Student: The target is a bacterial DUF1854 domain-containing protein: MTTRLSSETSSPISALPVGSPCLTLEKRPDGRLWALLAERALPVKLRRCFPWTFPERYISLQTDENEELALVSDPEELDAASRAALSQALSEAGFVLFIERVYSVKEDFELRCFDVETPQGRRAFQTALDAWPRETSDGGLLIQDVAGDVFRIDHPEALDEKSRELVWELVD

The starting nanobody is: QVQLVESGGGLVQPGRSLRLSCAASGYTISGSIVAWYRQAPGKQRELVASILFTSLTKYADSVKGRFTISRDNGKNTVYLQMNSLKPEDTAVYYCNVRRGNYWGQGTQVTVSS

In silico complex, binder last:
């Protein structure tokens, strides 16, 4: 069941009235997070709806077919076991990876390939050709790769000259 | 219907300042490259400054240190602050949005004693 209750800005799913379906989450031996809702048990993928503003809130639980099964507006409203399972899954999924430097951006077939430096070392990732950087309200840039990881440039103006030119070319 | 409307031009004495505005309607300019060009009588149109996002900027050598491009995405507007104006800055100034190649009608800047 992927029913949203009320507007996306007002009601957490886990705050449903008495008699409503409850969402339960658990990690299973297959290494995946499983969602139990309305007699269904399915493995789910995580997507942060607001990875920069609310990185620990508004977590979309999606099927392997990319259908949203549930939206967790506030993990604190889950039972303790489900909250722990979600927290572990969020930690394992990786978060915003900071880009310190851009070495290259190249198109290869139907993908755009980035080679970057992060505090954790050099990293390569790919995006869809139509995935454009998005600017946050604080002036940072966000780039989502095909695996769902999010890369952030905190201060685009502070990048070295080559990196800045590559960002210009990407939008061009 | 996309429209770009430049304003803020005028006649000023050398050494003075002007601030140009380019207000966009019918198109959200955030995330697009926006540029100011200028064209003096009998001259080719030349790039003055361009901006990508709120923080990535480029300037023609002739205006570096004197002109500043900026944008306010909440107002869907790009600005050109022109300080220490010289007679050589006299031109019609045009706003351009790179995606879609939209142009405004221009605003006259005249720097003369």
């Amino acid at each position: 069941m992927t029913t949203r209750l009320s507007s996306e800005t007002s009601s957490p799913i886990s705050a449903l009235p008495v008699g409503s379906p409850c969402l339960t989450l658990e990690k299973r031996p297959d290494g995946r997070l499983w969602a139990l809702l309305a007699e269904r048990a399915l493995p789910v993928k995580l997507r942060r709806c607001f990875p920069w503003t609310f990185p620990e809130r508004y977590i979309s639980l999606q099927t392997d077919e990319n259908e949203e099964l549930a939206l967790v507006s506030d993990p604190e409203e889950l039972d303790a076991a489900s909250r722990a399972a979600l927290s572990q899954a969020l930690s394992e999924a990786g978060f915003v990876l900071f880009i310190e430097r851009v070495y290259s951006v190249k198109e290869d077939f139907e993908l755009r390939c980035f080679d970057v430096e992060t505090p954790q070392g050099r990293r390569a990732f790919q995006t869809a050709l139509d995935a454009w950087p998005r600017e946050t309200s604080d002036g940072g840039l966000l780039i989502q790769d095909v695996a769902g990881d999010v890369f952030r440039i905190d201060h685009p103006e502070a990048l070295d000259e080559k990196s800045r030119e590559l960002v210009w070319e990407l939008v061009d | 219907q996309v429209q770009l409307v430049e304003s803020g031009g005028g006649l000023v004495q050398p050494g003075r300042s002007l601030r140009l505005s380019c207000a966009a309607s019918g198109y959200t300019i955030s995330g697009s490259i926006v540029a100011w060009y200028r064209q003096a009588p009998g001259k080719q149109r030349e790039l003055v400054a361009s901006i990508l996002f709120t923080s990535l900027t480029k300037y023609a050598d002739s205006v570096k240190g004197r002109f500043t491009i900026s944008r306010d995405n909440g107002k869907n507007t790009v600005y050109l602050q022109m300080n220490s104006l010289k007679p050589e800055d006299t031109a019609v100034y045009y706003c351009n949005v790179r995606r879609g190649n939209y142009w405004g009608q221009g605003t006259q800047v005249t720097v003369s004693s």

How does it sit?

Tutor: Every structure and outcome here is computed; no binder was made or tested. Numbering is sequential along each chain, not by an antibody scheme.

The binder's Ile33, Ser50, Leu52, Leu56 and Lys58 gather around the target's helical Trp168. Binder Phe53 lies against target Pro133, Glu135, Leu141 and Val171. Binder Thr54 and Ser55 hydrogen-bond to target Glu135 and Glu157 respectively, while binder Lys58 and Arg98 form salt bridges with target Glu165 and Asp172.

Student: In the binder, CDR1's Ile33 touches target Trp168, and CDR2's Leu56 touches target Pro156, Arg164, Val167 and Trp168. Would Ile33 to Leu with Leu56 to Phe help or hurt?

Tutor: Hurt, badly, by prediction. No reliable pose emerges. The packing around Trp168 may be disturbed, but neither swap can be singled out.

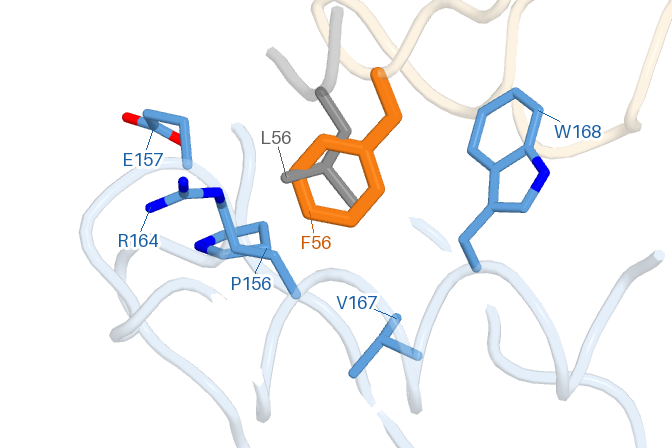
Leu56 to Phe, old side chain gray and new orange, with target residues including Val167 and Trp168 in blue. These views use one predicted model apiece and draw its polar contacts as dashes; the text counts only contacts that most of the models share.

Student: Binder Thr57, in CDR2, only grazes target Trp168. Is Thr57 to Lys deleterious?

Tutor: No, it is predicted to be advantageous, and this candidate becomes the running best. Lysine also just grazes Trp168, so the contacts don't explain the gain.

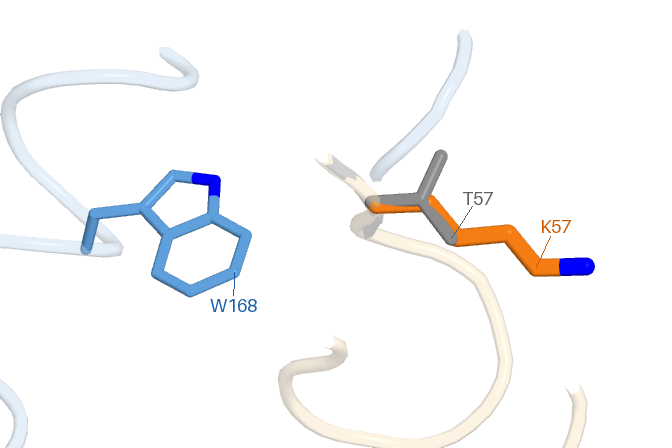
Thr57 to Lys beside target Trp168.

Student: Binder Ile51, in CDR2, hardly reaches target Trp168, while Leu56 rests against it. How does Ile51 to Trp with Leu56 to Trp look?

Tutor: Poor; modelled binding deteriorates sharply, with no convincing placement. Two bulky rings may be more than this loop can accommodate.

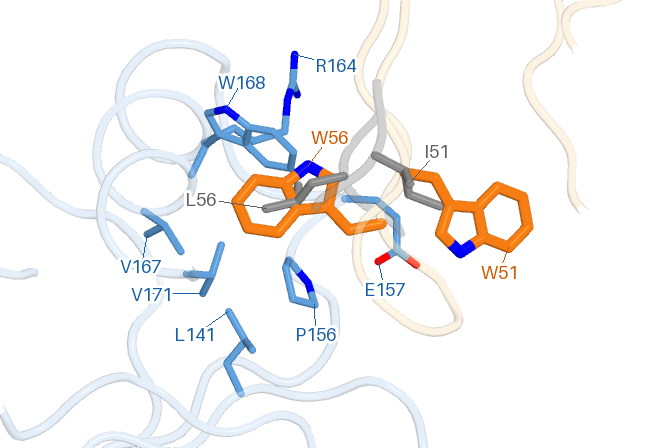
Ile51 to Trp and Leu56 to Trp, with target Pro156, Val167 and Trp168.

Student: Binder Lys57 skims target Trp168, and Arg98 in CDR3 touches and pairs with target Asp172. With Lys57 to Phe and Arg98 to Tyr, would binding suffer?

Tutor: Yes, predicted binding suffers greatly, and the pose is uncertain. Both swaps remove positive charge facing an acidic site, which plausibly matters.

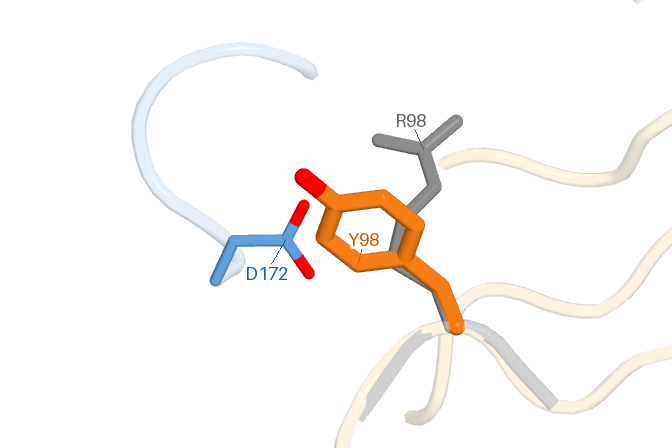
Arg98 to Tyr near target Asp172, overlaid on the earlier pose.

Student: Binder Ser55, in CDR2, hydrogen-bonds to target Glu157. Is it true that Ser55 to Ile leaves binding unaffected?

Tutor: No, computed binding drops. Isoleucine touches target Pro156 instead of Glu157, and binder Leu56 loses contact with target Arg164. A nonpolar side chain probably suits this acidic neighbourhood poorly.

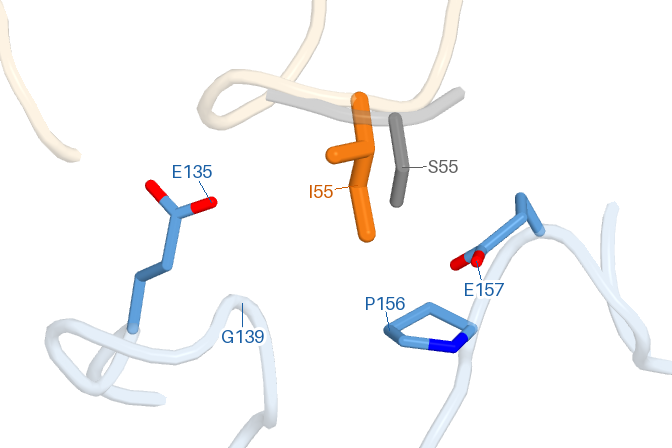
Ser55 to Ile near target Pro156 and Glu157.

Student: Binder Leu52, in CDR2, nestles against target Val167, Trp168 and Val171. Good or bad for binding: Leu52 to Tyr?

Tutor: Very bad, in the prediction, with no dependable pose. A large ring with a hydroxyl may fit this hydrophobic helix face poorly.

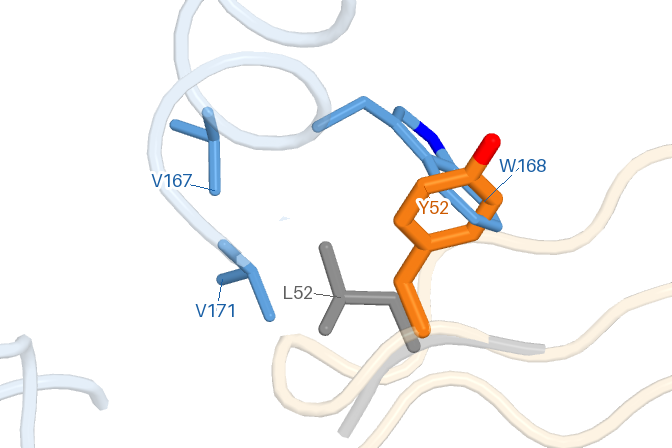
Leu52 to Tyr on the earlier pose, with target Val167, Trp168 and Val171.

Student: Binder Ser30, in CDR1, has no lasting target contact, and Ile51 just brushes target Trp168. Would Ser30 to Glu with Ile51 to Arg help or hurt?

Tutor: Hurt; expected binding falls steeply, and no clear pose results. Position 51 usually faces a nanobody's core, so a charge might unsettle CDR2, though the swaps aren't separated.

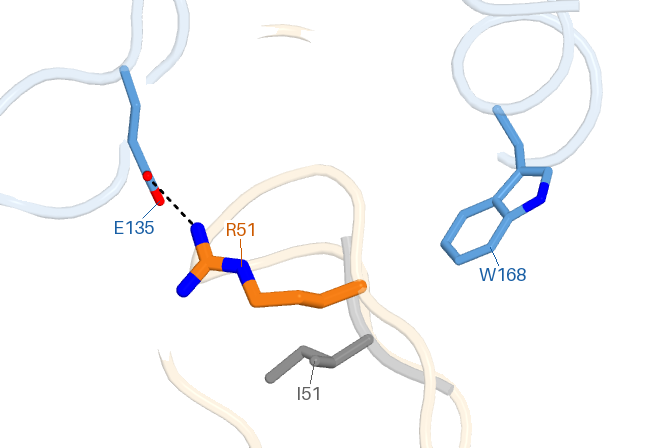
Ile51 to Arg, with target Glu135 and Trp168.

Student: Binder Thr54, in CDR2, hydrogen-bonds to target Glu135 through both backbone and side chain. Is Thr54 to Ile deleterious?

Tutor: Yes, deleterious as modelled. The backbone bond and packing survive, but the hydroxyl's bond goes, which is the likely cost. Binder Arg98 also stops packing against target Asp172.

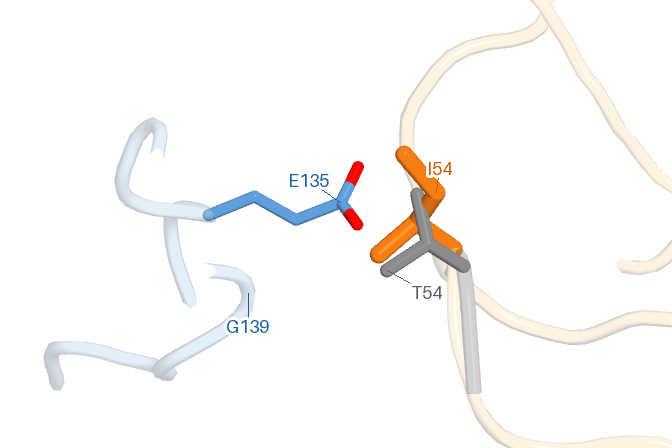
Thr54 to Ile beside target Glu135 and Gly139.

Student: Binder Ile29, in CDR1, makes no consistent target contact. How does Ile29 to Ser look?

Tutor: Promising: predicted binding improves, and Ser29 joins Lys57 in the running best. Serine makes no consistent contact either, and binder Arg98 loses its packing against target Asp172 while keeping the salt bridge. Those contacts leave the gain unexplained.

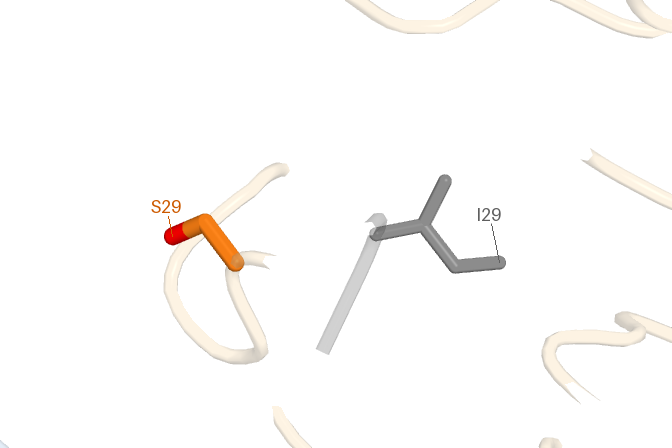
Ile29 to Ser, with the old binder overlaid on the new pose.

Student: Binder Ser32, in CDR1, has no regular target partner, while Ser55 still hydrogen-bonds to target Glu157. With Ser32 to Asp and Ser55 to Lys, would binding suffer?

Tutor: No, it is actually expected to improve, and both swaps enter the running best. Asp32 finds no regular partner. Lys55 gives up the hydrogen bond but lies against target Gly139 and Glu157. Its charge may complement the nearby acids, although no salt bridge appears and either swap could be responsible.

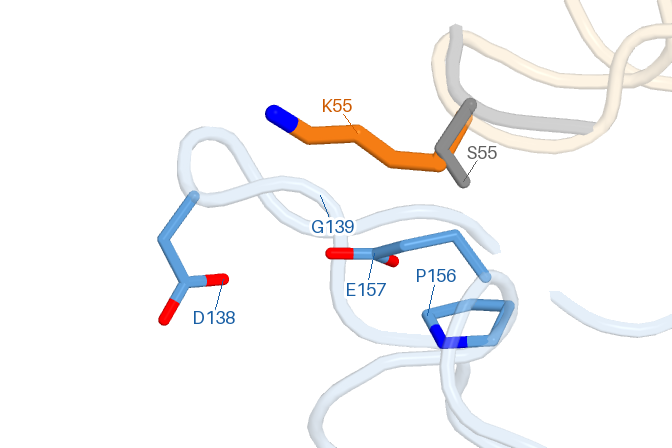
Ser55 to Lys near target Asp138, Gly139 and Glu157.

Student: Binder Leu56 still sits among target Pro156, Arg164, Val167 and Trp168. Is it true that Leu56 to Asp leaves binding unaffected?

Tutor: No, predicted binding plunges, and the binder cannot be placed reliably. Aspartate probably sacrifices hydrophobic packing and brings a charge that is costly to pull out of water.

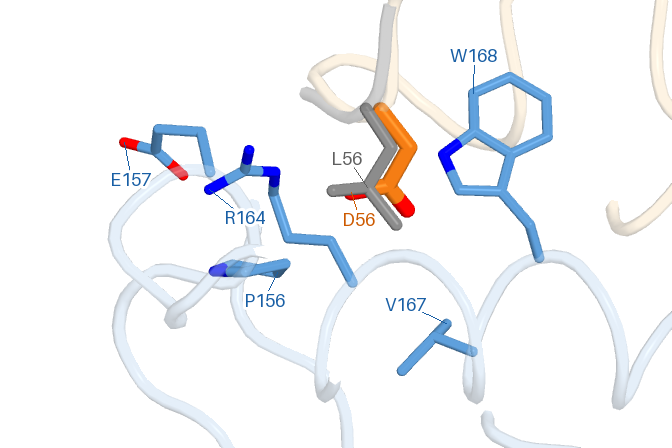
Leu56 to Asp on the earlier pose, with target Pro156, Arg164, Val167 and Trp168.

Student: Binder Arg99, in CDR3, has no persistent target contact. Good or bad: Arg99 to Ser?

Tutor: Bad for computed binding. Serine has no persistent contact either, and binder Ile33 gains one with target Asp172. The contacts don't account for the decline; weaker long-range attraction to the acidic site is one possibility.

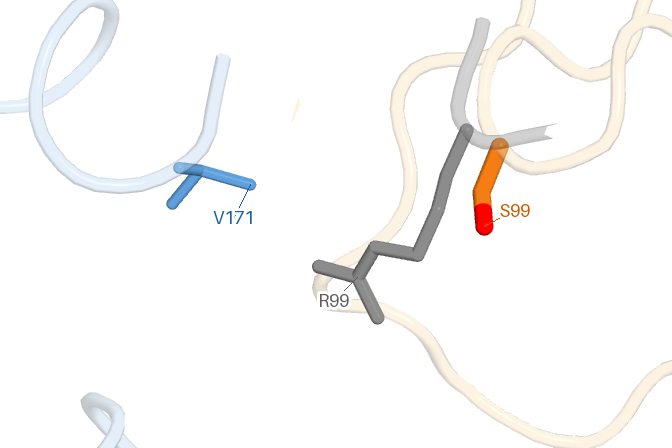
Arg99 to Ser, with target Val171.

Student: In the current running best, Leu52 still meets target Val167, Trp168 and Val171. Would Leu52 to Tyr help or hurt here?

Tutor: Hurt, heavily, the prediction says. This time there is a pose, with tyrosine touching the same residues. That suggests reaching a patch matters less than matching its shape and chemistry.

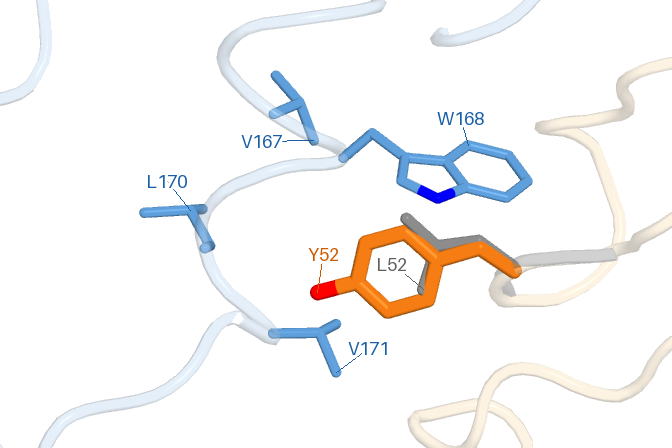
Leu52 to Tyr with target Val167, Trp168, Leu170 and Val171.

Student: Binder Arg98 forms its salt bridge with target Asp172. Is Arg98 to Tyr alone deleterious?

Tutor: Yes, it is predicted to be severely so. Tyrosine touches Asp172 but cannot pair with its charge, and a hydrogen bond from binder framework Asn73 to target Glu135 also disappears. The missing salt bridge is the likeliest cause.

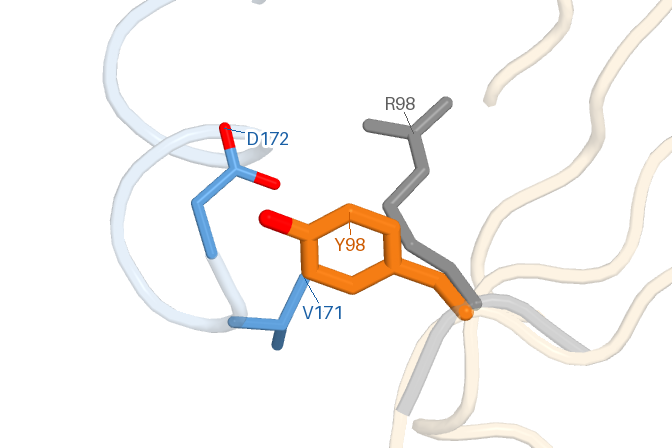
Arg98 to Tyr beside target Val171 and Asp172.

Student: Back at binder Leu52, against target Val167, Trp168 and Val171, how does Leu52 to Met look?

Tutor: Poor; modelled binding deteriorates greatly. Methionine keeps the same partners, so the contacts alone don't explain it. Taken with tyrosine, it suggests that leucine's compact, branched shape matters beyond being hydrophobic.

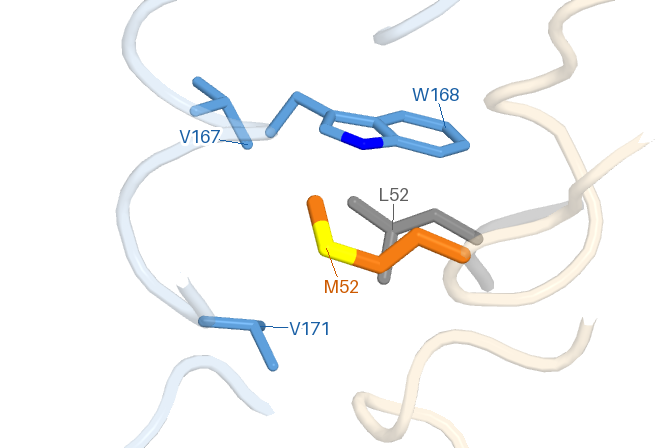
Leu52 to Met with target Val167, Trp168 and Val171.

Student: Binder Ile51 scarcely meets target Trp168, and Arg98 pairs with target Asp172. With Ile51 to Lys and Arg98 to Asp, would binding suffer?

Tutor: Yes, expected binding suffers badly, with no trustworthy pose. Asp98 could repel Asp172, and Lys51 could disturb the fold; this candidate can't apportion the blame.

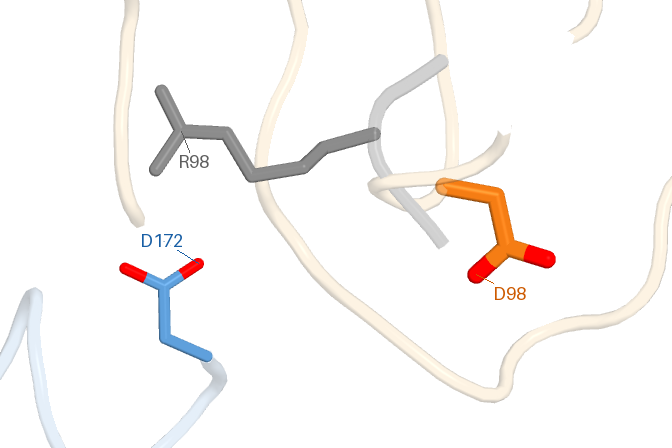
Arg98 to Asp near target Asp172, overlaid on the earlier pose.

Student: In CDR2, Phe53 covers target Pro133, Glu135 and Leu141, and Leu56 meets target Pro156, Arg164, Val167 and Trp168. Is it true that Phe53 to Ile with Leu56 to Ser leaves binding unaffected?

Tutor: No, computed binding drops steeply, and the pose is unresolved. Shrinking both side chains probably strips packing from both patches at once.

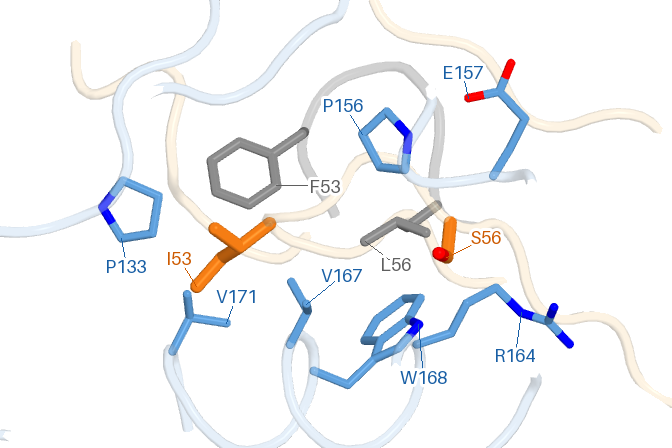
Phe53 to Ile and Leu56 to Ser on the earlier pose, with target Pro133, Pro156 and Trp168.

Student: With binder Leu56 in that same pocket, good or bad: Leu56 to Phe alone?

Tutor: Very bad, as predicted. Phenylalanine keeps leucine's partners and also reaches target Leu141. The extra contact evidently doesn't compensate, perhaps because the rigid ring strains the fit.

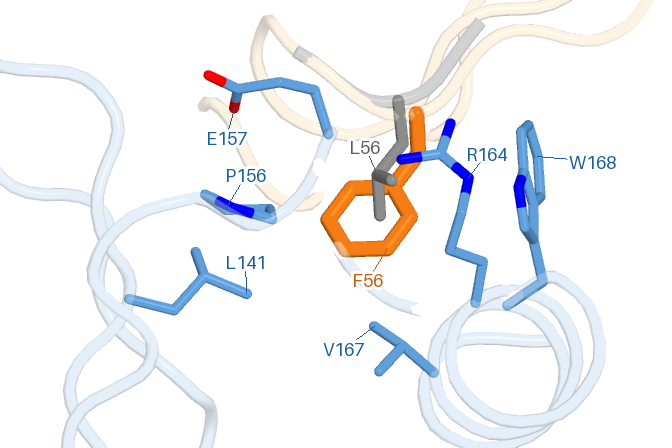
Leu56 to Phe with target Leu141, Pro156, Val167 and Trp168.

Student: Which design comes out best overall?

Tutor: The one carrying Ile29 to Ser, Ser32 to Asp, Ser55 to Lys and Thr57 to Lys. It is predicted to bind far better than the start, with a confidently modelled interface.

Its sequence is: QVQLVESGGGLVQPGRSLRLSCAASGYTSSGDIVAWYRQAPGKQRELVASILFTKLKKYADSVKGRFTISRDNGKNTVYLQMNSLKPEDTAVYYCNVRRGNYWGQGTQVTVSS

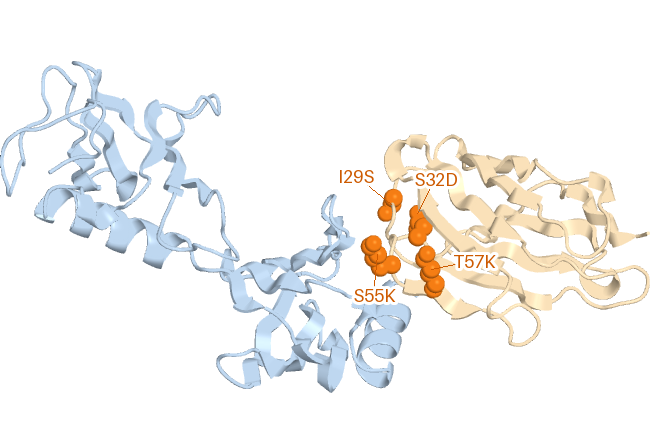
The final complex, target pale blue and binder pale orange, with side chains changed from the start as orange spheres.

Student: So what does this target want from a binder?

Tutor: The predictions favor a closely fitted hydrophobic centre with polar and positive partners around it. Binder Leu52 and Leu56 carry the centre against target Val167 and Trp168, supported by binder Ile33 and Ser50. Binder Phe53 covers the neighbouring patch, though its contribution is never isolated.

Around that, they favor Arg98 for target Asp172 and Thr54's hydroxyl for target Glu135, which also accepts hydrogen bonds from binder Ser30 and Asn73. Binder Lys58 keeps its bridge to target Glu165. Lys57, Arg99 and Ser29 are favored despite little direct contact, as is Lys55 together with Asp32.

They disfavor tyrosine or methionine at binder position 52, phenylalanine or aspartate at 56, isoleucine at 54 or 55, and giving up either CDR3 arginine. Bulky or charged residues at 51 also look risky, though they only appear alongside other swaps.